A tryptophan, with its broad aromatic ring, is the most distinctive residue of the site considered here on a hotdog fold thioesterase from Actinomycetes. The binder is a nanobody (VHH), numbered sequentially along its chain. All complex structures and effects on binding described here are computed, and none is measured.

Target sequence: MPVAGNTQSLGRLHGGATAAFTEALGSWCALIHASTLDKVCAGVDLNITHHRGATDGLLTGTATPVHLGRTITSHEIVVTDEQGRRICTARITNQLIEPR

Starting nanobody sequence: QVQLVESGGGLVQAGGSLRLSCAASGRTSDLSAMGWFRQAQGKEREFVATISLDIGVTYYTNSVKGRFTISRDDATNTVYLQMNSLKPEDTAIYYCAAGDRKKKSPGPKPRSYAYWGQGTQVTVSS

Structure prediction before any mutation:
């Protein structure tokens, strides 16, 4: 059964670089979709807008699929701090490719 | 190098709850994700849920969304599956699985996971 869907994915980061966290979260979500099609993925584009400086403490990334295709995926990611304030907003695009 | 031990299975009435645990030991720094699969009698092993050990991303098969929650204890290398609103079709052997950090990120396919537990039986009676 394919497990592609439009559900959100949550990730958490305790301290660290917001951009790397966003990229890891998006890649993880794209790979989950790609694996349902027996494919792997490669990052095509990452656009990030930083709204606030990240502080020490727990950051939460929420990834929402925008498009889950056979050859390309797109996700929107919002990173919030422990108070719920928006730290950054991102759009991540991945290409699905055959393994090897 | 990595051993996974499941616990928490058992018999429960429909509508009930169970919490499964999976404790990892050995070279646990090699693990990138842990998850749960299940196998009903006469059927192939199917994906249930997974969690990234690095960033905490969770993913669920559609039939368990809203009813099952995967979580982990950062300190003890233990992953939990809280199963609520259980149905007879949830009856299966539940297997813990873990992905090797040196491989691509785990997904909903068994071949994405390098390490497996022995399984714990969950039986949901009507």

Each candidate is built on, and compared with, the baseline, the best design up to that point. The first baseline is the starting nanobody, which the model cannot place reliably on the target.

Introducing I55P into the binder's CDR2 lowers its predicted affinity. Proline restricts the backbone and removes a branched hydrophobic side chain, but neither version docks reliably, so the loss cannot be traced to a contact.

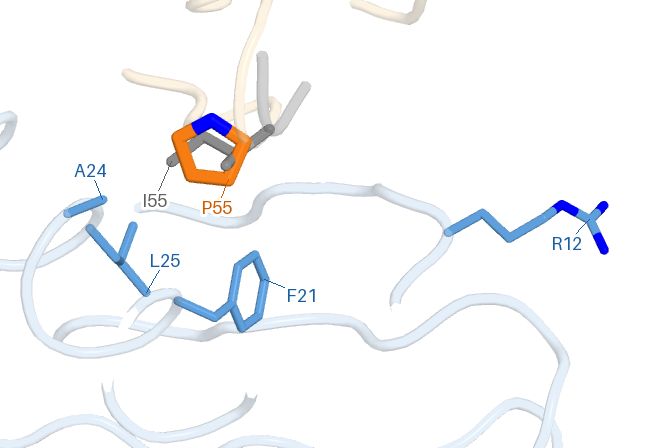
I55P near target Arg12, Phe21, Ala24 and Leu25, with the old side chain in gray, the new one in orange and target residues in blue. Each close-up shows one of several predicted models, with close polar atoms joined by dashes; a bond that most other predictions lack is treated as absent in the text.

According to the prediction, the S105T variant binds about as well as the baseline. This CDR3 mutation keeps the hydroxyl and adds a methyl group, and the binding mode remains uncertain.

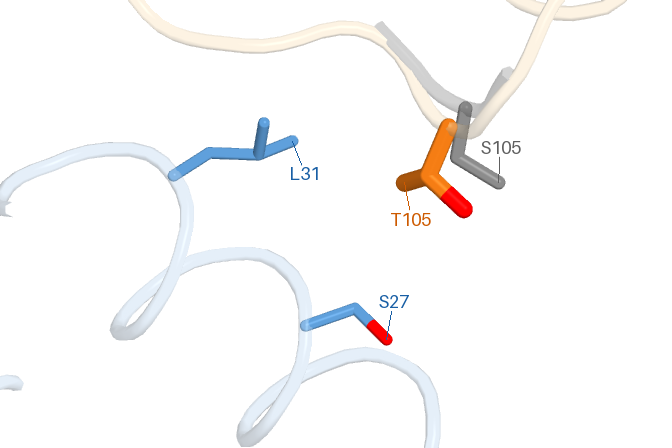
S105T near target Ser27 and Leu31, with the old binder laid onto the new pose.

Introduced into the baseline, Y59D produces a computed loss in binding. A small acid replaces an aromatic ring in CDR2, though without a dependable pose the cause stays open.

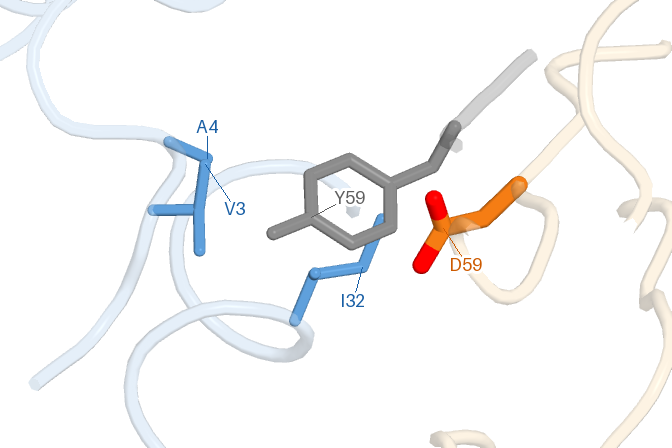
Y59D near target Val3, Ala4 and Ile32.

Introducing P108V into CDR3 greatly raises the predicted affinity. A well-defined complex now emerges, in which binder Val108 rests against the target's helical Ser35 and Thr36 and hydrogen-bonds through its backbone to Ser35. Valine frees the backbone from the proline ring and restores an amide hydrogen, which may let the loop settle on the helix. This candidate becomes the baseline.

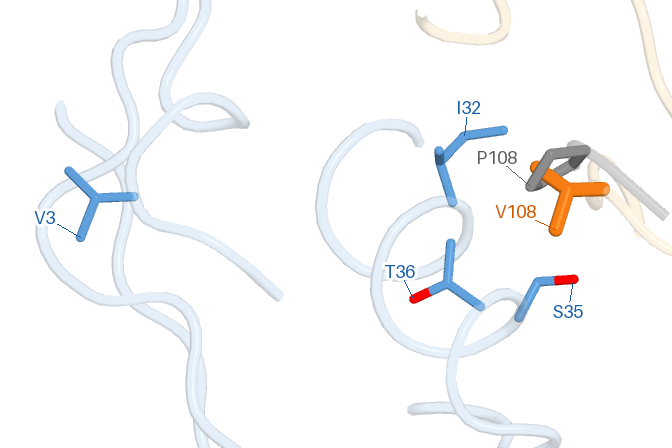
P108V with target Ile32, Ser35 and Thr36.

The V57Y+V108S variant is predicted to bind far worse than the baseline. Binder Val57, in CDR2, lay against target Ser9, Leu10, Leu25 and Trp28, and Val108 against Ser35 and Thr36; after the mutations, no reliable docking remains. Tyrosine may crowd the first spot and serine may offer too little nonpolar surface at the second, but their effects cannot be separated.

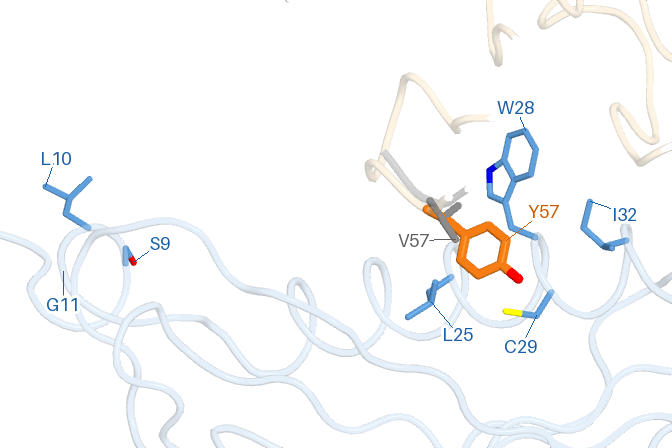
V57Y, from V57Y+V108S, with target Ser9, Leu10, Leu25 and Trp28.

In the same baseline, V57A produces a predicted gain in binding. Alanine keeps only the contact with target Trp28. In CDR3, binder Lys109 gains contact with target Thr36 and Asp38, while Pro106 loses its packing against Ile32 and Val108 its packing against Ser35 and Thr36. A smaller residue beside the tryptophan may let the whole nanobody sit more favorably. V57A is carried forward.

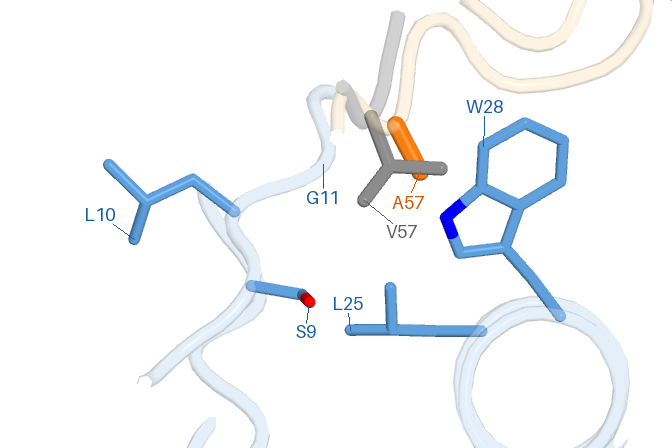
V57A with target Leu10, Leu25 and Trp28.

Introducing V108H sharply lowers the computed affinity. In the baseline, binder Val108 touches target Ile32 and keeps its backbone hydrogen bond to Ser35. Histidine also hydrogen-bonds to Ser35 and lies against it and Thr36, but the pose moves and binder Lys109 no longer packs against target Thr36 and Asp38. The larger, polar ring probably fits only by displacing the loop.

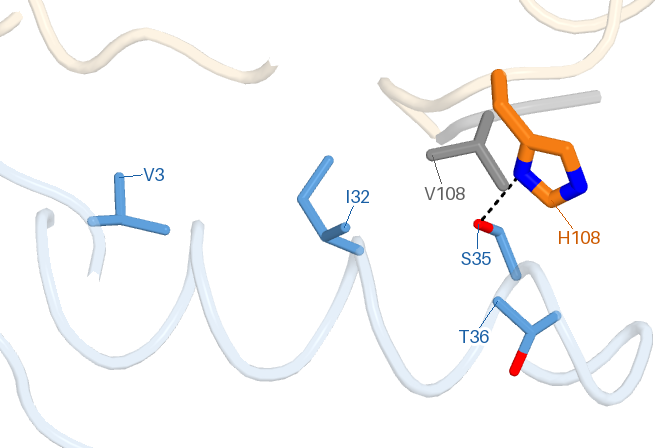
V108H with target Ile32, Ser35 and Thr36.

According to the prediction, T58N+P106H binds much like the baseline. Binder position 58, in CDR2, keeps its main-chain hydrogen bond with the backbone of target Leu10, a bond that needs no particular side chain. In CDR3, His106 retains proline's contacts with target Trp28 and Leu31, reaches Ile32 and hydrogen-bonds to the Trp28 backbone. The added contacts bring no net advantage, and the baseline stands.

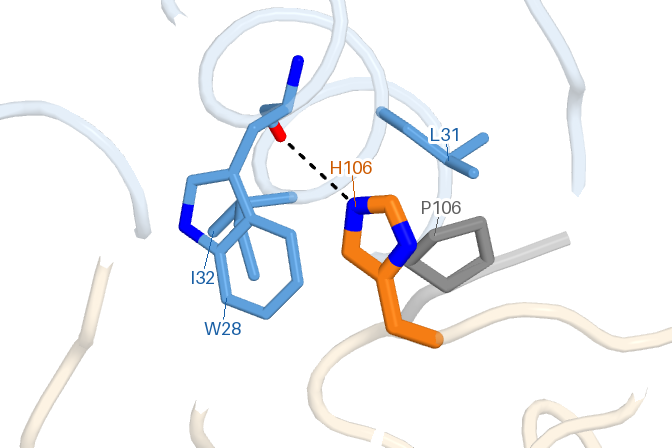
P106H, from T58N+P106H, with target Trp28, Leu31 and Ile32.

Introduced into the baseline, Y59M produces a modelled loss in binding. Binder Tyr59 rests on target Ile32, whereas methionine also reaches Val3 and Trp28. The pose shifts: binder Ile55 gains a backbone hydrogen bond to target Ser9, but Ala33 loses its packing on Trp28 and Lys109 its packing on Asp38. The flat, rigid tyrosine ring may hold the arrangement better than a flexible chain does.

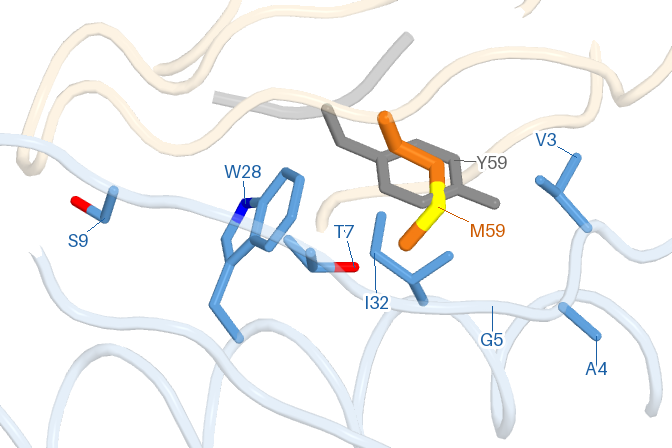
Y59M with target Val3, Trp28 and Ile32.

Introducing S105A+S112F into CDR3 raises the predicted affinity. Binder position 105 stays at the fringe, grazing target Leu31. Where binder Ser112 only brushed target Ser35, phenylalanine lies against both Ser35 and Asp38. Binder Val108 also regains its packing on Ser35 and Thr36, although Ala33 loosens from Trp28. The contacts suggest that the ring extends the interface, but neither mutation is tested alone. Both enter the baseline.

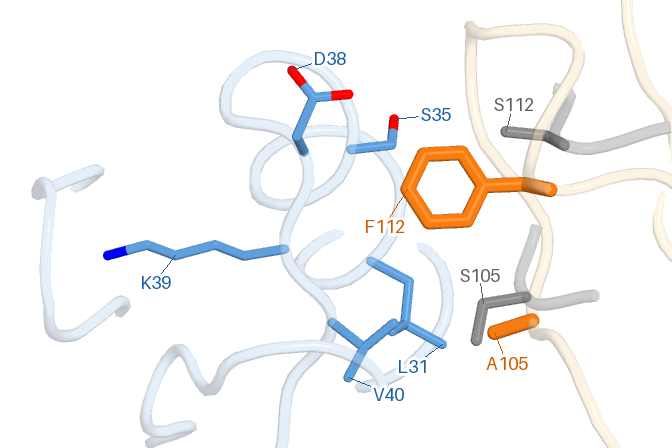
S105A+S112F with target Leu31, Ser35, Asp38 and Val40.

The A105R+K109R variant is expected to bind far worse than this baseline. Binder Arg105, like alanine, scarcely reaches target Leu31. Arg109 preserves the salt bridge to target Asp38 but lacks the lysine's packing against Thr36 and Asp38. Charge alone may therefore be insufficient at 109, though either mutation could account for the drop.

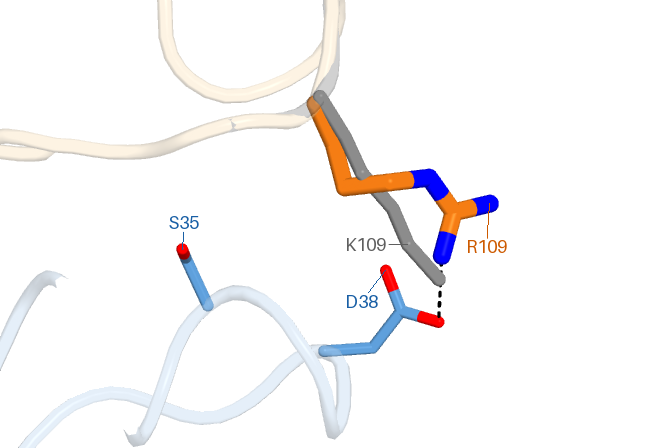
K109R, from A105R+K109R, with target Ser35 and Asp38, the old binder laid onto the new pose.

Introduced into the baseline, the reversion V108P produces a large predicted loss in binding. Valine sits against target Ile32, Ser35 and Thr36, whereas proline only skims them and loses the backbone hydrogen bond to Ser35. Binder Pro106 also gives up its packing on target Leu31, and Lys109 its packing on Thr36 and Asp38. Valine thus appears to position its neighbors in the loop as well.

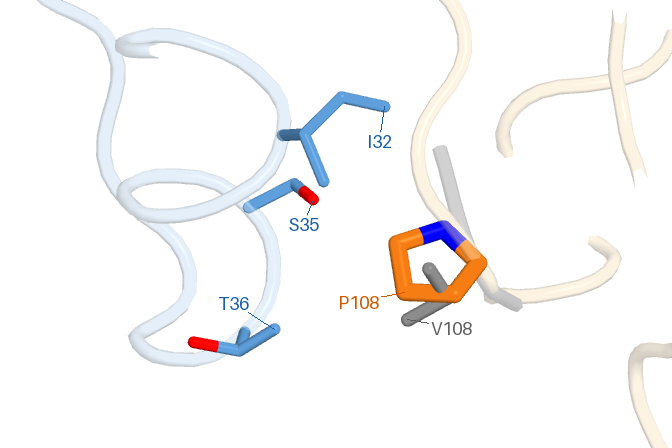
V108P with target Ile32, Ser35 and Thr36, the old binder laid onto the new pose.

Introducing S52N+A105R lowers the modelled affinity. Binder position 52, in CDR2, contacts target Trp28 as either serine or asparagine. Arg105 trades alanine's marginal contact with target Leu31 for a hydrogen bond to the backbone of Arg100, the target's last residue. The contacts do not explain the loss or show which mutation causes it.

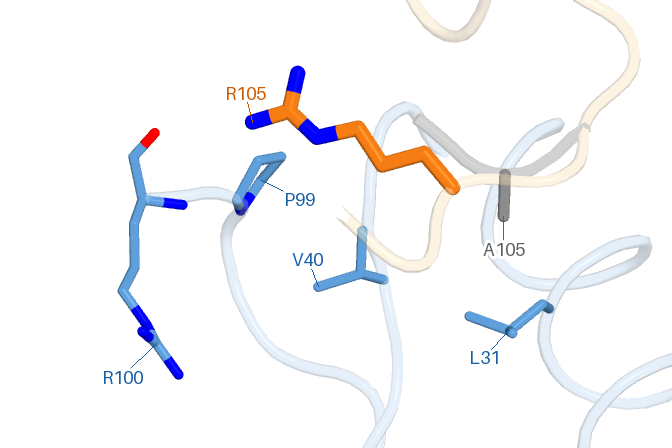
A105R, from S52N+A105R, with target Leu31, Val40, Pro99 and Arg100.

According to the prediction, the A33I variant binds far worse than the baseline. In CDR1, isoleucine presses against target Trp28, which alanine hardly reaches, and binder Lys109 gains a hydrogen bond to the backbone of target Thr36. These gains do not account for the outcome; the branched side chain may crowd the space around the tryptophan.

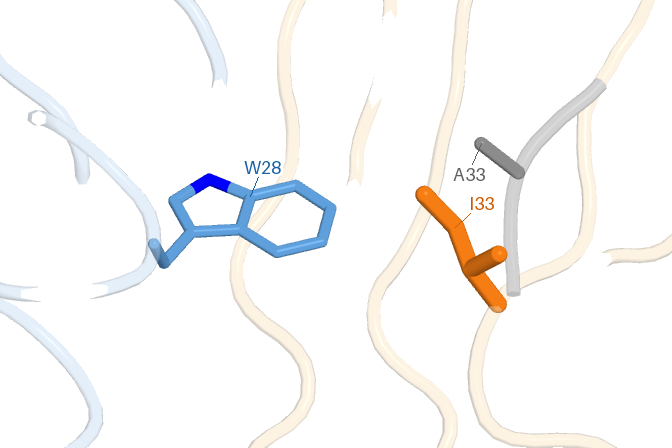
A33I with target Trp28.

In the baseline, Y59V+A105L produces a computed loss in binding. Binder Val59 keeps the contact with target Ile32 and adds Trp28, Leu105 reaches target Val40, and Lys109 again hydrogen-bonds to the Thr36 backbone. The result agrees with the earlier losses on replacing Tyr59, but the leucine may contribute too.

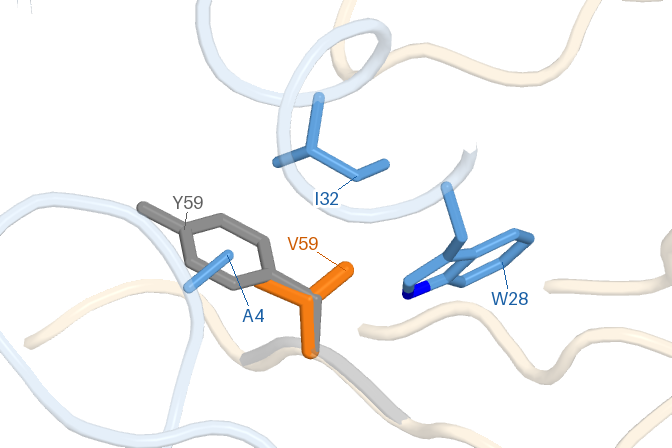
Y59V, from Y59V+A105L, with target Trp28 and Ile32, the old binder laid onto the new pose.

Introducing F112Q lowers the predicted affinity. Glutamine hydrogen-bonds to target Ser35 but gives up the ring's packing against Ser35 and Asp38. Binder Pro106 also loses its packing on target Leu31, and Lys109 on Thr36 and Asp38. Although this patch is polar, covering it with a broad side chain seems to support CDR3 better than a hydrogen bond does.

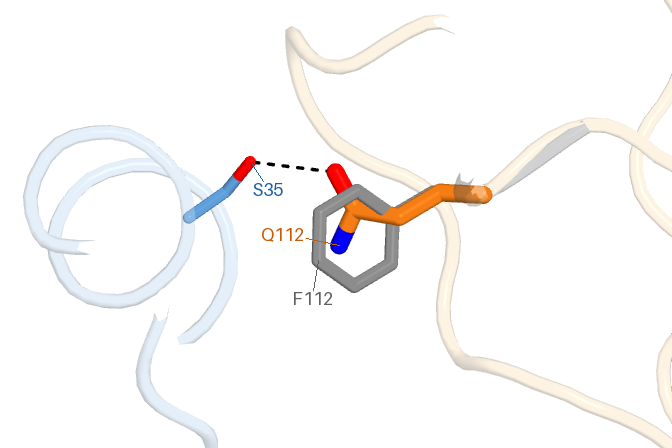
F112Q with target Ser35, the old binder laid onto the new pose.

The best design overall carries V57A+S105A+P108V+S112F. It is predicted to bind far better than the starting nanobody, with a confidently modelled interface.

Final sequence: QVQLVESGGGLVQAGGSLRLSCAASGRTSDLSAMGWFRQAQGKEREFVATISLDIGATYYTNSVKGRFTISRDDATNTVYLQMNSLKPEDTAIYYCAAGDRKKKAPGVKPRFYAYWGQGTQVTVSS

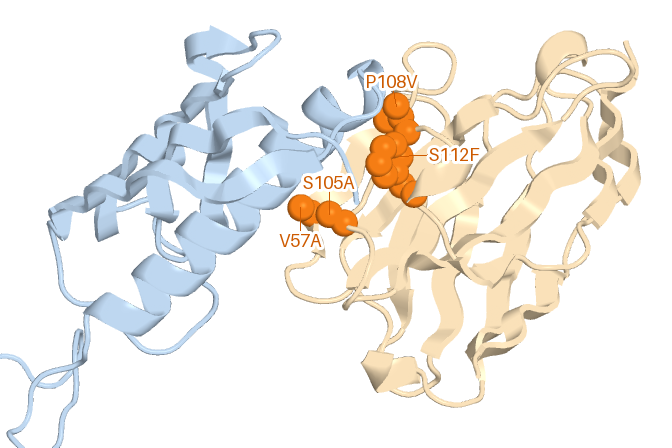
The final complex, with the target in pale blue, the binder in pale orange and the side chains that differ from the start as orange spheres.

The predictions favor a binder that covers the target's hydrophobic helical surface without crowding it. Binder Thr50, Ser52, Ala57 and Pro106 surround target Trp28, and alanine is preferred to valine at 57 and to isoleucine at 33. Binder Ile55 covers target Phe21, Ala24 and Leu25, Pro106 also spans Leu31 and Ile32, and Tyr59 rests on Ile32, outperforming each replacement tried.

Further along the target, the predictions favor compact, nonpolar valine at binder position 108, against Ile32, Ser35 and Thr36, with its backbone bonded to Ser35. Target Asp38 is met by salt bridges from binder Lys109 and Arg111, and by the aromatic ring of Phe112. The changes to avoid are proline or histidine at 108, glutamine at 112, loss of the tyrosine at 59 and added bulk beside target Trp28. Arginine at 109 and long side chains at 105 are also suspect, though they appear only in paired mutations. Extra contacts alone often bring no predicted gain, particularly when CDR3 loses its packing against target Thr36 and Asp38.